Side-chain edits in a minibinder against a CinA C-terminal domain

The target, a CinA C-terminal domain from Oxalobacteraceae: MKIVTAESCTAGLIASTLAEPPGCGSWLESAYVTYSEDAKMEALDVSEDTIEQYGLTSEEVACAMAEGALKTAKANLALATTGVAGPSAGDGDVPVGTVCLAWTFKCDNGFRHFSETAHFDGDRNQVRQAATEFALKRVPHYHQKLLTTLTVS

The starting minibinder, 78 residues long: MKLDIEDTEKGELKMMFYENADDVEPVLEATFPESLMLQAIDIIIDYYLQGVQKKEENPNFDMAKQMKDAENEVKKLQ

Folding the sequences together gives this model.
């Protein structure tokens, strides 16, 4: 299995974490860090309509980021994050500490999306670290959930 | 097989590996301090992905031993 990341608020921390230990270097294919709305559209093909309809901090945008990364990278799983790490609140009413995450798998018949909205306490860096931990911890969970779906004929 | 990774009430990282997804008891259970959280998660995920790939290539691959090796590697950080 090869992993690509599509990161906004975590700013490459997921990819950096995957690259650090001696045993993980073969899983990380590539990573995309897209802070701006324009970067998400240009690098990951996230549609302007999706951003307008759901907002930048949404599970829908996270899933679109993950799918865009998988369409570009030779990977089987994309981890995406978009959220408000602080110290300033996000656009509109999105509270600091809100992170939307996606675990998207590339399958023979398209993509299988899993997504969550999580709320983390702490300062900017604590939120980014907690989001990274959460994204990685849920990989076996959603991988097993995917396998259950694929084995049901 | 099933791998569960969760936090304890004290904020520790708990890893539980089950031979079969519907088993009641794990065949491997380990707890690691909060101070190792990200490093432990990273090692566990690395060993999990390696083991999944090897199991796909060889159904007789010992996944329980793979995850025990992950536990031992994390313990070296303590």
């Amino acid at each position: 299995m090869k992993i690509v990341t599509a990161e906004s608020c975590t700013a490459g921390l997921i990819a950096s974490t995957l690259a650090e230990p001696p045993g993980c270097g073969s899983w990380l294919e590539s990573a995309y860090v897209t802070y701006s709305e324009d970067a998400k559209m240009e690098a990951l093909d996230v549609s302007e309509d999706t951003i307008e309809q759901y907002g930048l901090t949404s599970e829908e945008v996270a899933c679109a980021m993950a799918e865009g990364a998988l369409k570009t990278a030779k990977a089987n799983l994309a981890l995406a994050t978009t959220g408000v790490a602080g110290p300033s609140a996000g656009d509109g009413d999105v509270p600091v500490g809100t992170v939307c995450l996606a675990w998207t798998f590339k399958c023979d018949n398209g993509f299988r999306h899993f997504s969550e909205t999580a709320h983390f306490d702490g300062d900017r860096n604590q939120v980014r670290q907690a989001a990274t931990e959460f994204a990685l911890k849920r990989v076996p969970h959603y991988h097993q959930k995917l396998l259950t779906t694929l084995t049901v004929s | 097989m099933k791998l569960d990774i969760e936090d304890t009430e004290k904020g520790e990282l708990k890893m539980m590996f089950y031979e079969n997804a519907d088993d009641v008891e794990p065949v491997l259970e380990a707890t690691f301090p909060e101070s190792l959280m990200l490093q432990a998660i990273d090692i566990i995920i690395d060993y999990y992905l390696q083991g999944v790939q090897k199991k796909e290539e060889n159904p007789n691959f010992d996944m329980a031993k793979q995850m025990k090796d992950a536990e031992n590697e994390v313990k070296k950080l303590q």

The site was largely helical. Target residues Glu133, Leu136, Lys137, Pro140, His143 and Gln144 formed one stretch, and Thr17, Pro21 and Trp27 formed another. The binder's first helix lay against both, while its first strand met target Lys137, Pro140 and Gln144, with a salt bridge from binder Asp7 to that lysine.

All structures and binding effects here were computed, and only experiments could confirm them. Each step edited the best design so far, called the reference, and was compared with it.

Step 1. L3Y put an aromatic ring on the binder's first strand, where Leu3 had rested on target Pro140. The edit was predicted to be very harmful and was dropped. The variant could not be placed reliably on the target, so its contacts were unknown; tyrosine may have been too bulky for this spot.

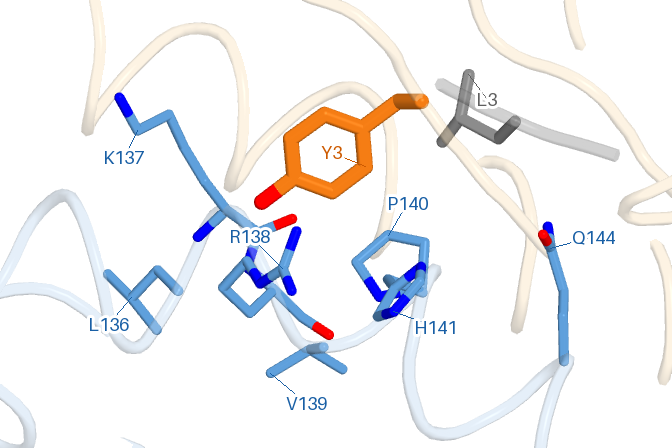
L3Y laid onto the earlier design's pose, with the old side chain gray, the new one orange and target residues, including Lys137, Pro140 and Gln144, blue. Each close-up shows one of several predicted models, with close polar atoms joined by dashes; a bond that most other predictions lack is treated as absent in the text.

Step 2. In the binder's first helix, I41M replaced an isoleucine lying against target Glu133, Leu136 and Lys137. Binding was predicted to weaken, so Ile41 stayed. Methionine met the same residues, and binder Asp42 gained target Leu18. The contacts did not explain the loss, though a flexible methionine may cost more to hold in place.

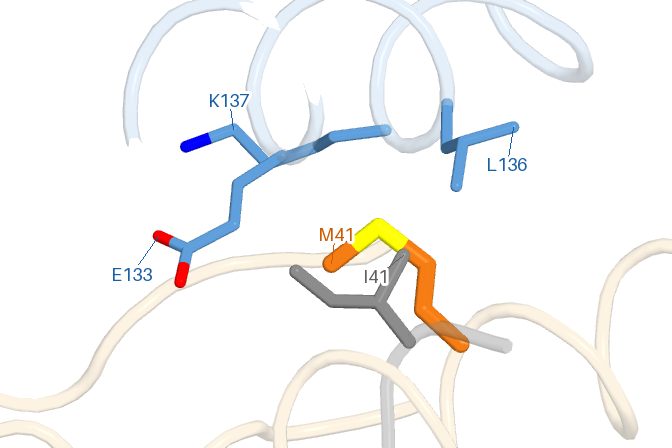
I41M beside target Glu133, Leu136 and Lys137.

Step 3. D46G removed a side chain of the binder helix that had leaned on target Trp27 and hydrogen-bonded to it. This was predicted to be helpful, and the variant became the reference. Gly46 only grazed the tryptophan, but binder Leu49 gained packing and a backbone hydrogen bond with target Met1, while binder Asp42 came near the like-charged target Glu20. Losing the aspartate perhaps let the helix settle more favorably.

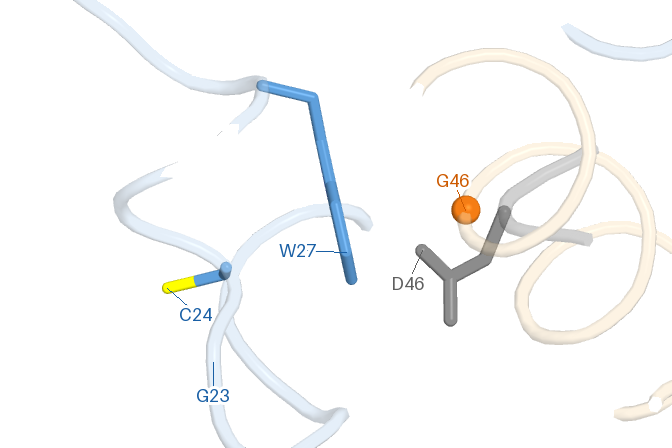
D46G with target Gly23, Cys24 and Trp27.

Step 4. One helical turn away, D42G removed the binder aspartate that touched target Thr17 and Pro21 and lay near Glu20. The edit was predicted to strengthen binding greatly and was carried forward. Glycine itself made little contact, but binder Leu13, Leu38 and Ile43 now reached target Lys137, Thr132 and Pro21, respectively. Relief of charge repulsion and a closer approach probably both contributed.

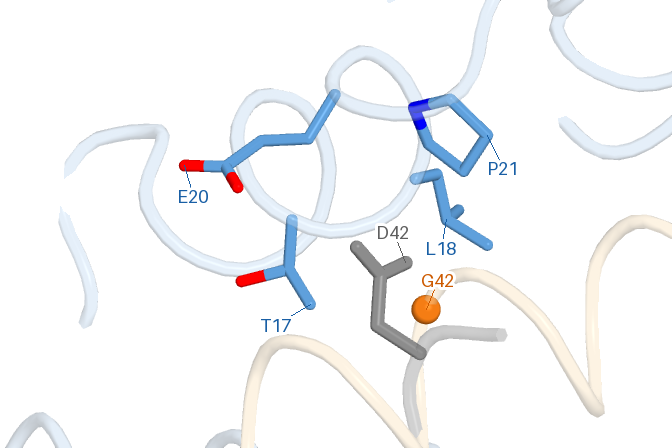
D42G facing target Thr17, Leu18, Glu20 and Pro21.

Step 5. M37N put a short amide in the binder helix, where Met37 had lain against target Glu133. Predicted binding weakened sharply, and the reference stood. Asn37 found no lasting partner. The binder's first strand also shifted toward target Gln144: its Leu3 left target Pro140, and its Ile5 and Asp7 lost target Lys137, salt bridge included. Methionine may therefore have helped position the whole binder.

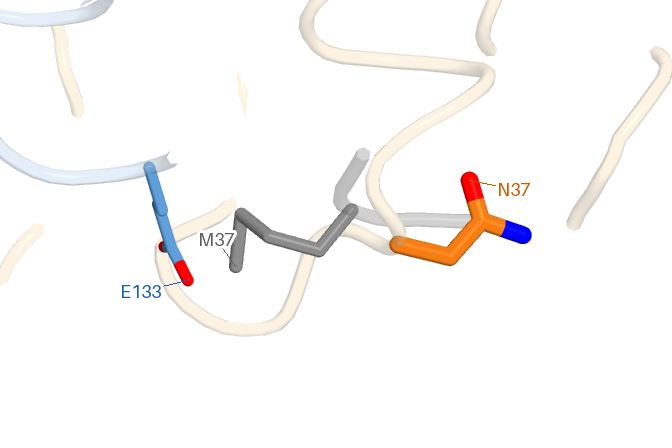
M37N next to target Glu133.

Step 6. I43Y/L49F added two rings to the binder helix. Ile43 had touched target Pro21, while Leu49 had met target Met1, Ile3 and Trp27. The pair was predicted to be harmless but brought no clear gain and was not kept. Tyr43 added target Pro22; Phe49 traded target Trp27 and the Met1 backbone bond for Leu77 and Val139. Gains may have been offset by losses, which included binder Tyr48 leaving target Pro140.

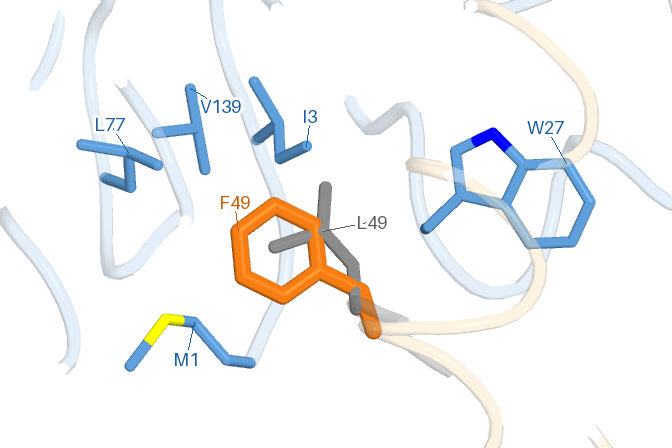
L49F among target Met1, Ile3, Trp27, Leu77 and Val139.

Step 7. L38H/L49F repeated the edit at binder Leu49 and also replaced Leu38, a helix residue nestled among target Thr17, Gln129, Thr132 and Glu133. The combination was predicted to be harmful and was set aside. His38 kept Thr17 and hydrogen-bonded to Gln129 but lost the others, while Phe49 sat as in step 6. That pointed to lost leucine packing as the cause, although neither edit was tested alone.

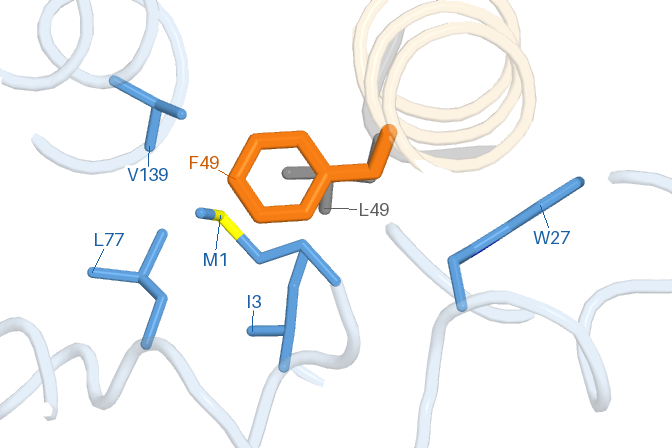
L49F with target Met1, Ile3, Trp27, Leu77 and Val139.

Step 8. G42L placed a large nonpolar side chain where binder Gly42 had only brushed target Thr17 and Pro21. It was predicted to weaken binding severely, so glycine remained. Leu42 pressed on target Thr17, Glu20 and Pro21, but binder Leu13, Met37 and Leu38 lost target Lys137, Glu133 and Gln129, respectively. Since aspartate and leucine both trailed glycine by far, space probably mattered here, beyond any effect of charge.

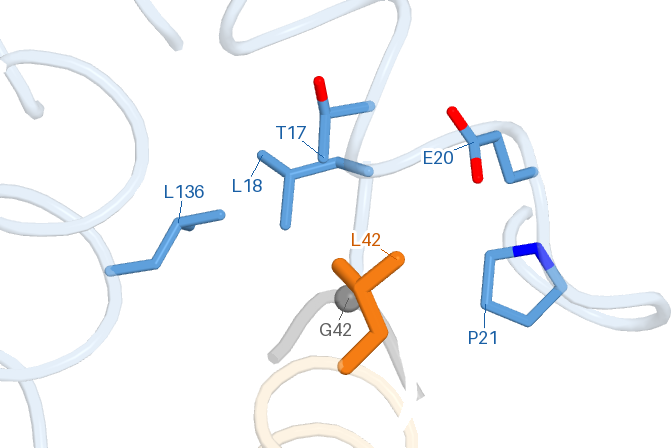
G42L near target Thr17, Leu18, Glu20, Pro21 and Leu136.

Step 9. Q39M changed a glutamine of the binder helix that had no persistent contact with the target. The edit was predicted to be harmful and was discarded. Methionine found no steady partner either, so the contacts offered no explanation.

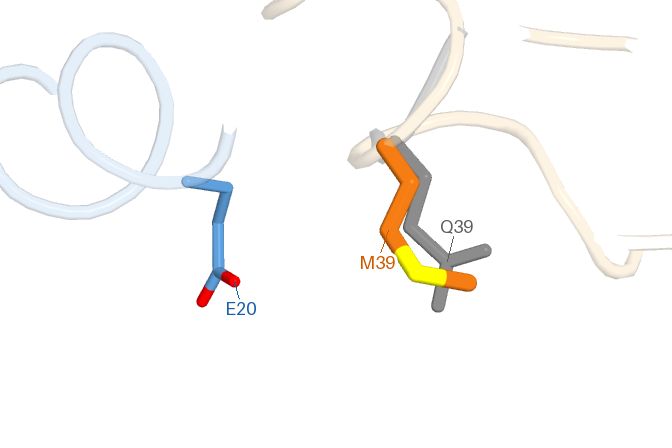
Q39M and target Glu20.

Step 10. L3M/I41M replaced binder Leu3, which lay on target Pro140, and binder Ile41, which met target Glu133, Leu136 and Lys137. Together they were predicted to weaken binding, and neither was retained. Met3 kept the proline, but Met41 lost Glu133, and binder Leu13 parted from target Lys137. The result agreed with step 2 and left the effect of L3M unresolved.

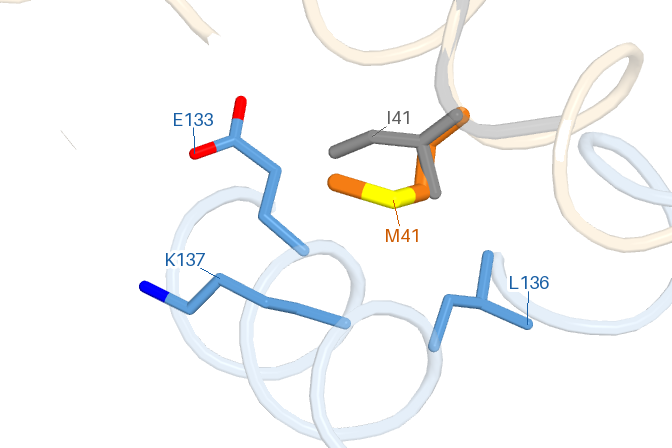
I41M with target Glu133, Leu136 and Lys137.

Step 11. Q50E added a negative charge to the binder helix, where Gln50 had hydrogen-bonded to target Ser26 and touched Trp27. Predicted binding was about the same, and the reference was unchanged. Glu50 kept the hydrogen bond and leaned on Ser26 in place of Trp27. Either an amide or a carboxylate can accept a hydrogen bond, which may explain the tolerance.

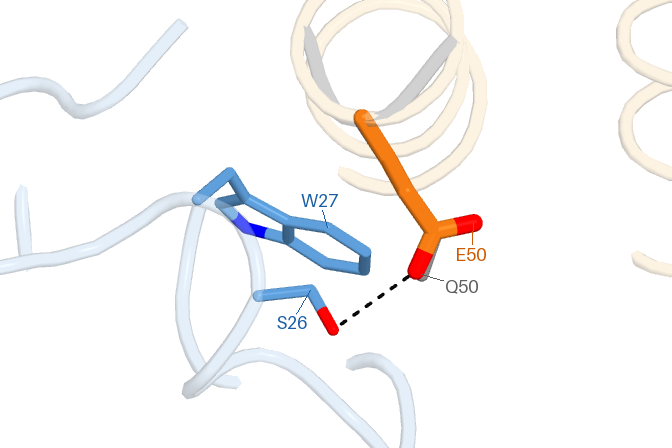
Q50E beside target Ser26 and Trp27.

Step 12. Q53E made the same exchange a turn further along, where binder Gln53 had hydrogen-bonded to the backbone of target Met1. The edit was predicted to be neutral and was not adopted. Glu53 lost the bond and merely skimmed target Met1, Lys2 and Ser26, suggesting that this bond contributed little.

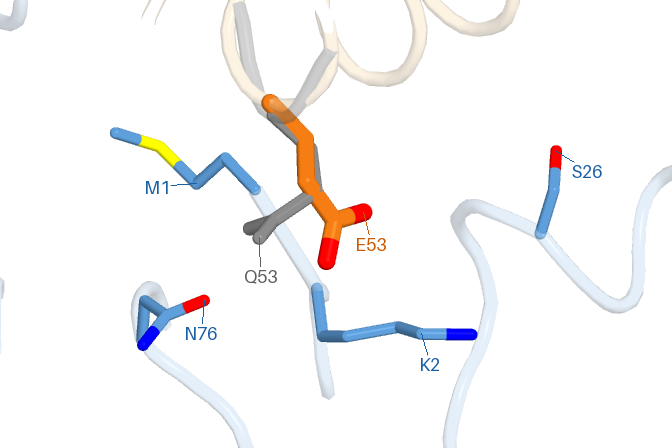
Q53E near target Met1, Lys2, Ser26 and Asn76.

Step 13. Y48T shortened a residue of the binder helix that had covered target Pro140 and His143 and hydrogen-bonded to the histidine. Binding was predicted to weaken, and Tyr48 stayed. Thr48 made no stable contact, probably for lack of reach. New contacts from binder Gln39 and Ile43 to target Glu20 apparently did not compensate.

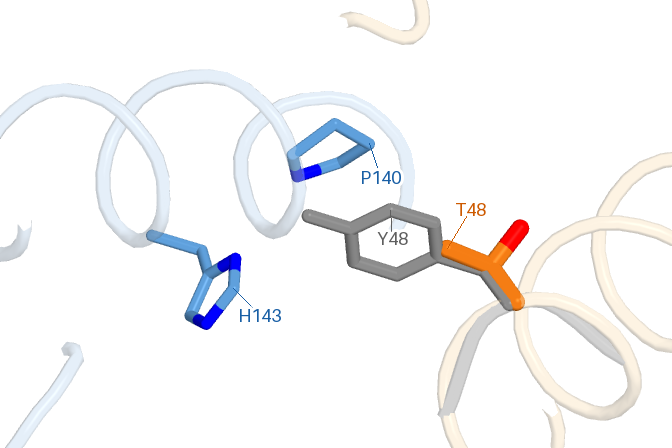
Y48T opposite target Pro140 and His143.

Step 14. I41E/L49W changed binder Ile41, beside target Glu133, Leu136 and Lys137, and binder Leu49, beside target Met1, Ile3 and Trp27. The pair was predicted to be harmless, roughly matching the reference without replacing it. Glu41 formed a salt bridge with target Lys137 but sat near the like-charged Glu133. Trp49 kept target Ile3, reached Lys2, Leu77, Phe105 and His143, and hydrogen-bonded to Asn76, while giving up Met1 and Trp27. Opposing effects may have cancelled, within either edit or between them.

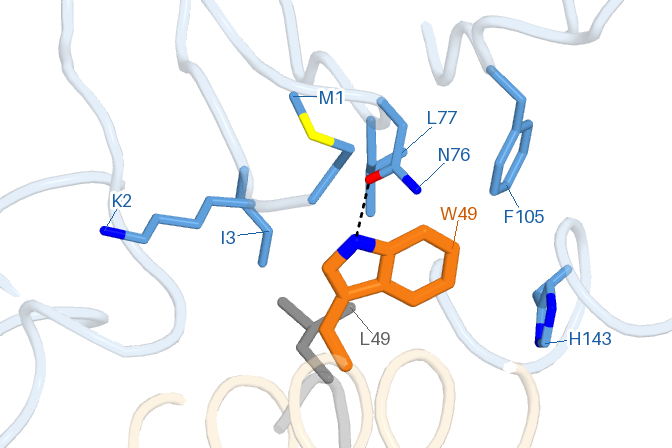
L49W among target residues including Ile3, Asn76, Leu77, Phe105 and His143.

Step 15. On the binder's second strand, L13E put an acid where leucine had touched target Lys137. This was predicted to be harmful and went no further. Glu13 formed no steady contact, and binder Asp7 lost its salt bridge to that lysine. The added charge may have disturbed the existing pair without supplying a new one.

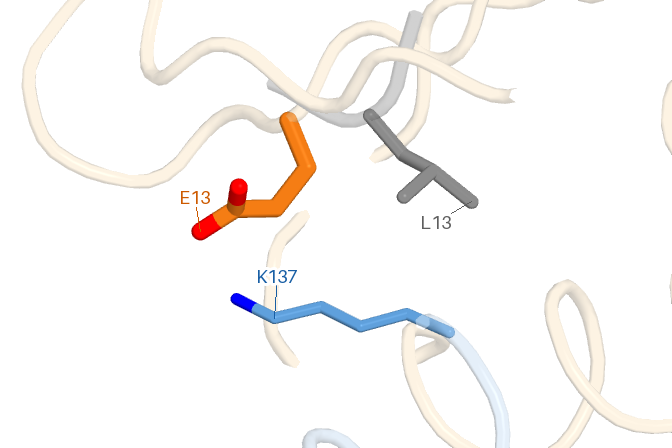
L13E and target Lys137.

Step 16. K2R/I41L made two conservative changes. Binder Lys2, on the first strand, had touched target Gln144, and binder Ile41 had met target Glu133, Leu136 and Lys137. The pair was predicted to strengthen binding and became the reference. Both new side chains kept the old partners, while binder Leu13 lost target Lys137. A subtly better fit was possible, but the contacts did not show why, and neither edit could be credited alone.

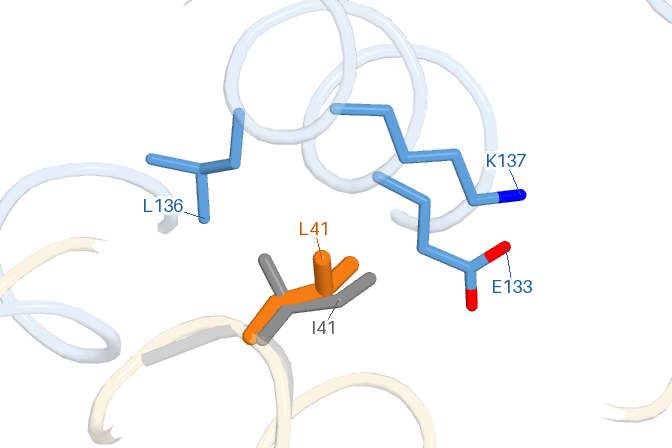
I41L against target Glu133, Leu136 and Lys137.

Step 17. L41Y/Q53L replaced binder Leu41, on target Glu133, Leu136 and Lys137, and binder Gln53, hydrogen-bonded to the target Met1 backbone. The predicted effect was very harmful, and the reference held. Tyr41 kept the same neighbors, Leu53 hardly reached the target, and binder Ile5 lost target Pro140. Because losing the Gln53 bond had been tolerated in step 12, the bulk of tyrosine was the likelier cause, though it was not isolated.

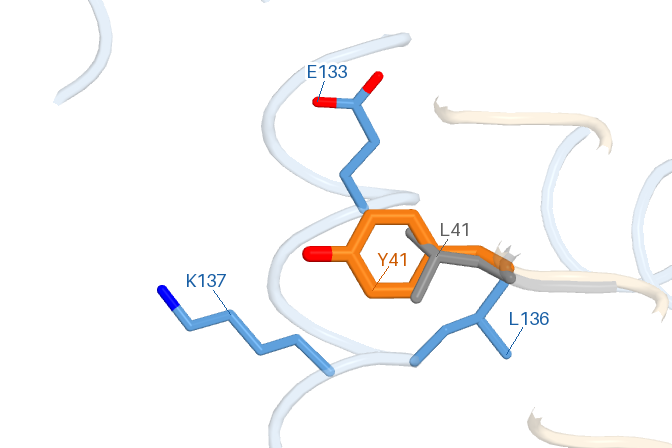
L41Y beside target Glu133, Leu136 and Lys137.

The best design came from step 16, carried K2R/I41L/D42G/D46G, and was predicted to bind far more strongly than the start.

Its sequence: MRLDIEDTEKGELKMMFYENADDVEPVLEATFPESLMLQALGIIIGYYLQGVQKKEENPNFDMAKQMKDAENEVKKLQ

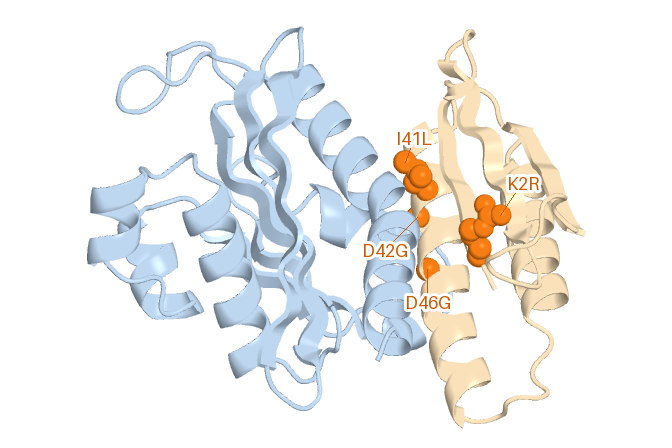
The whole final complex, with the target pale blue, the binder pale orange and the side chains that differ from the start as orange spheres.

Against this target, the predictions favored a closely seated helix with mostly nonpolar contacts. Binder Met37, Leu38, Leu41 and Ile45 covered the target helix from Gln129 to Pro140, and binder Tyr48 supplied a ring and a hydrogen bond at target His143. Shorter polar residues fared worse at binder positions 37 and 48. Position 41 did best with a medium, branched side chain, with leucine leading in the company of binder Arg2; methionine fell behind, as did the pair containing tyrosine, while glutamate was tolerated alongside L49W.

Where the helix passed target Thr17, Glu20, Pro21 and Trp27, the predictions favored glycine at binder positions 42 and 46. On the strands, they favored binder Leu3 against target Pro140 and an intact salt bridge from binder Asp7 to target Lys137. Binder positions 50 and 53 accepted glutamate, and position 49 accepted aromatic rings in some pairs, without clear gain. The choices to avoid in the binder were aspartate at 42 or 46, bulk at 42, tyrosine at 3 and an extra acid at 13.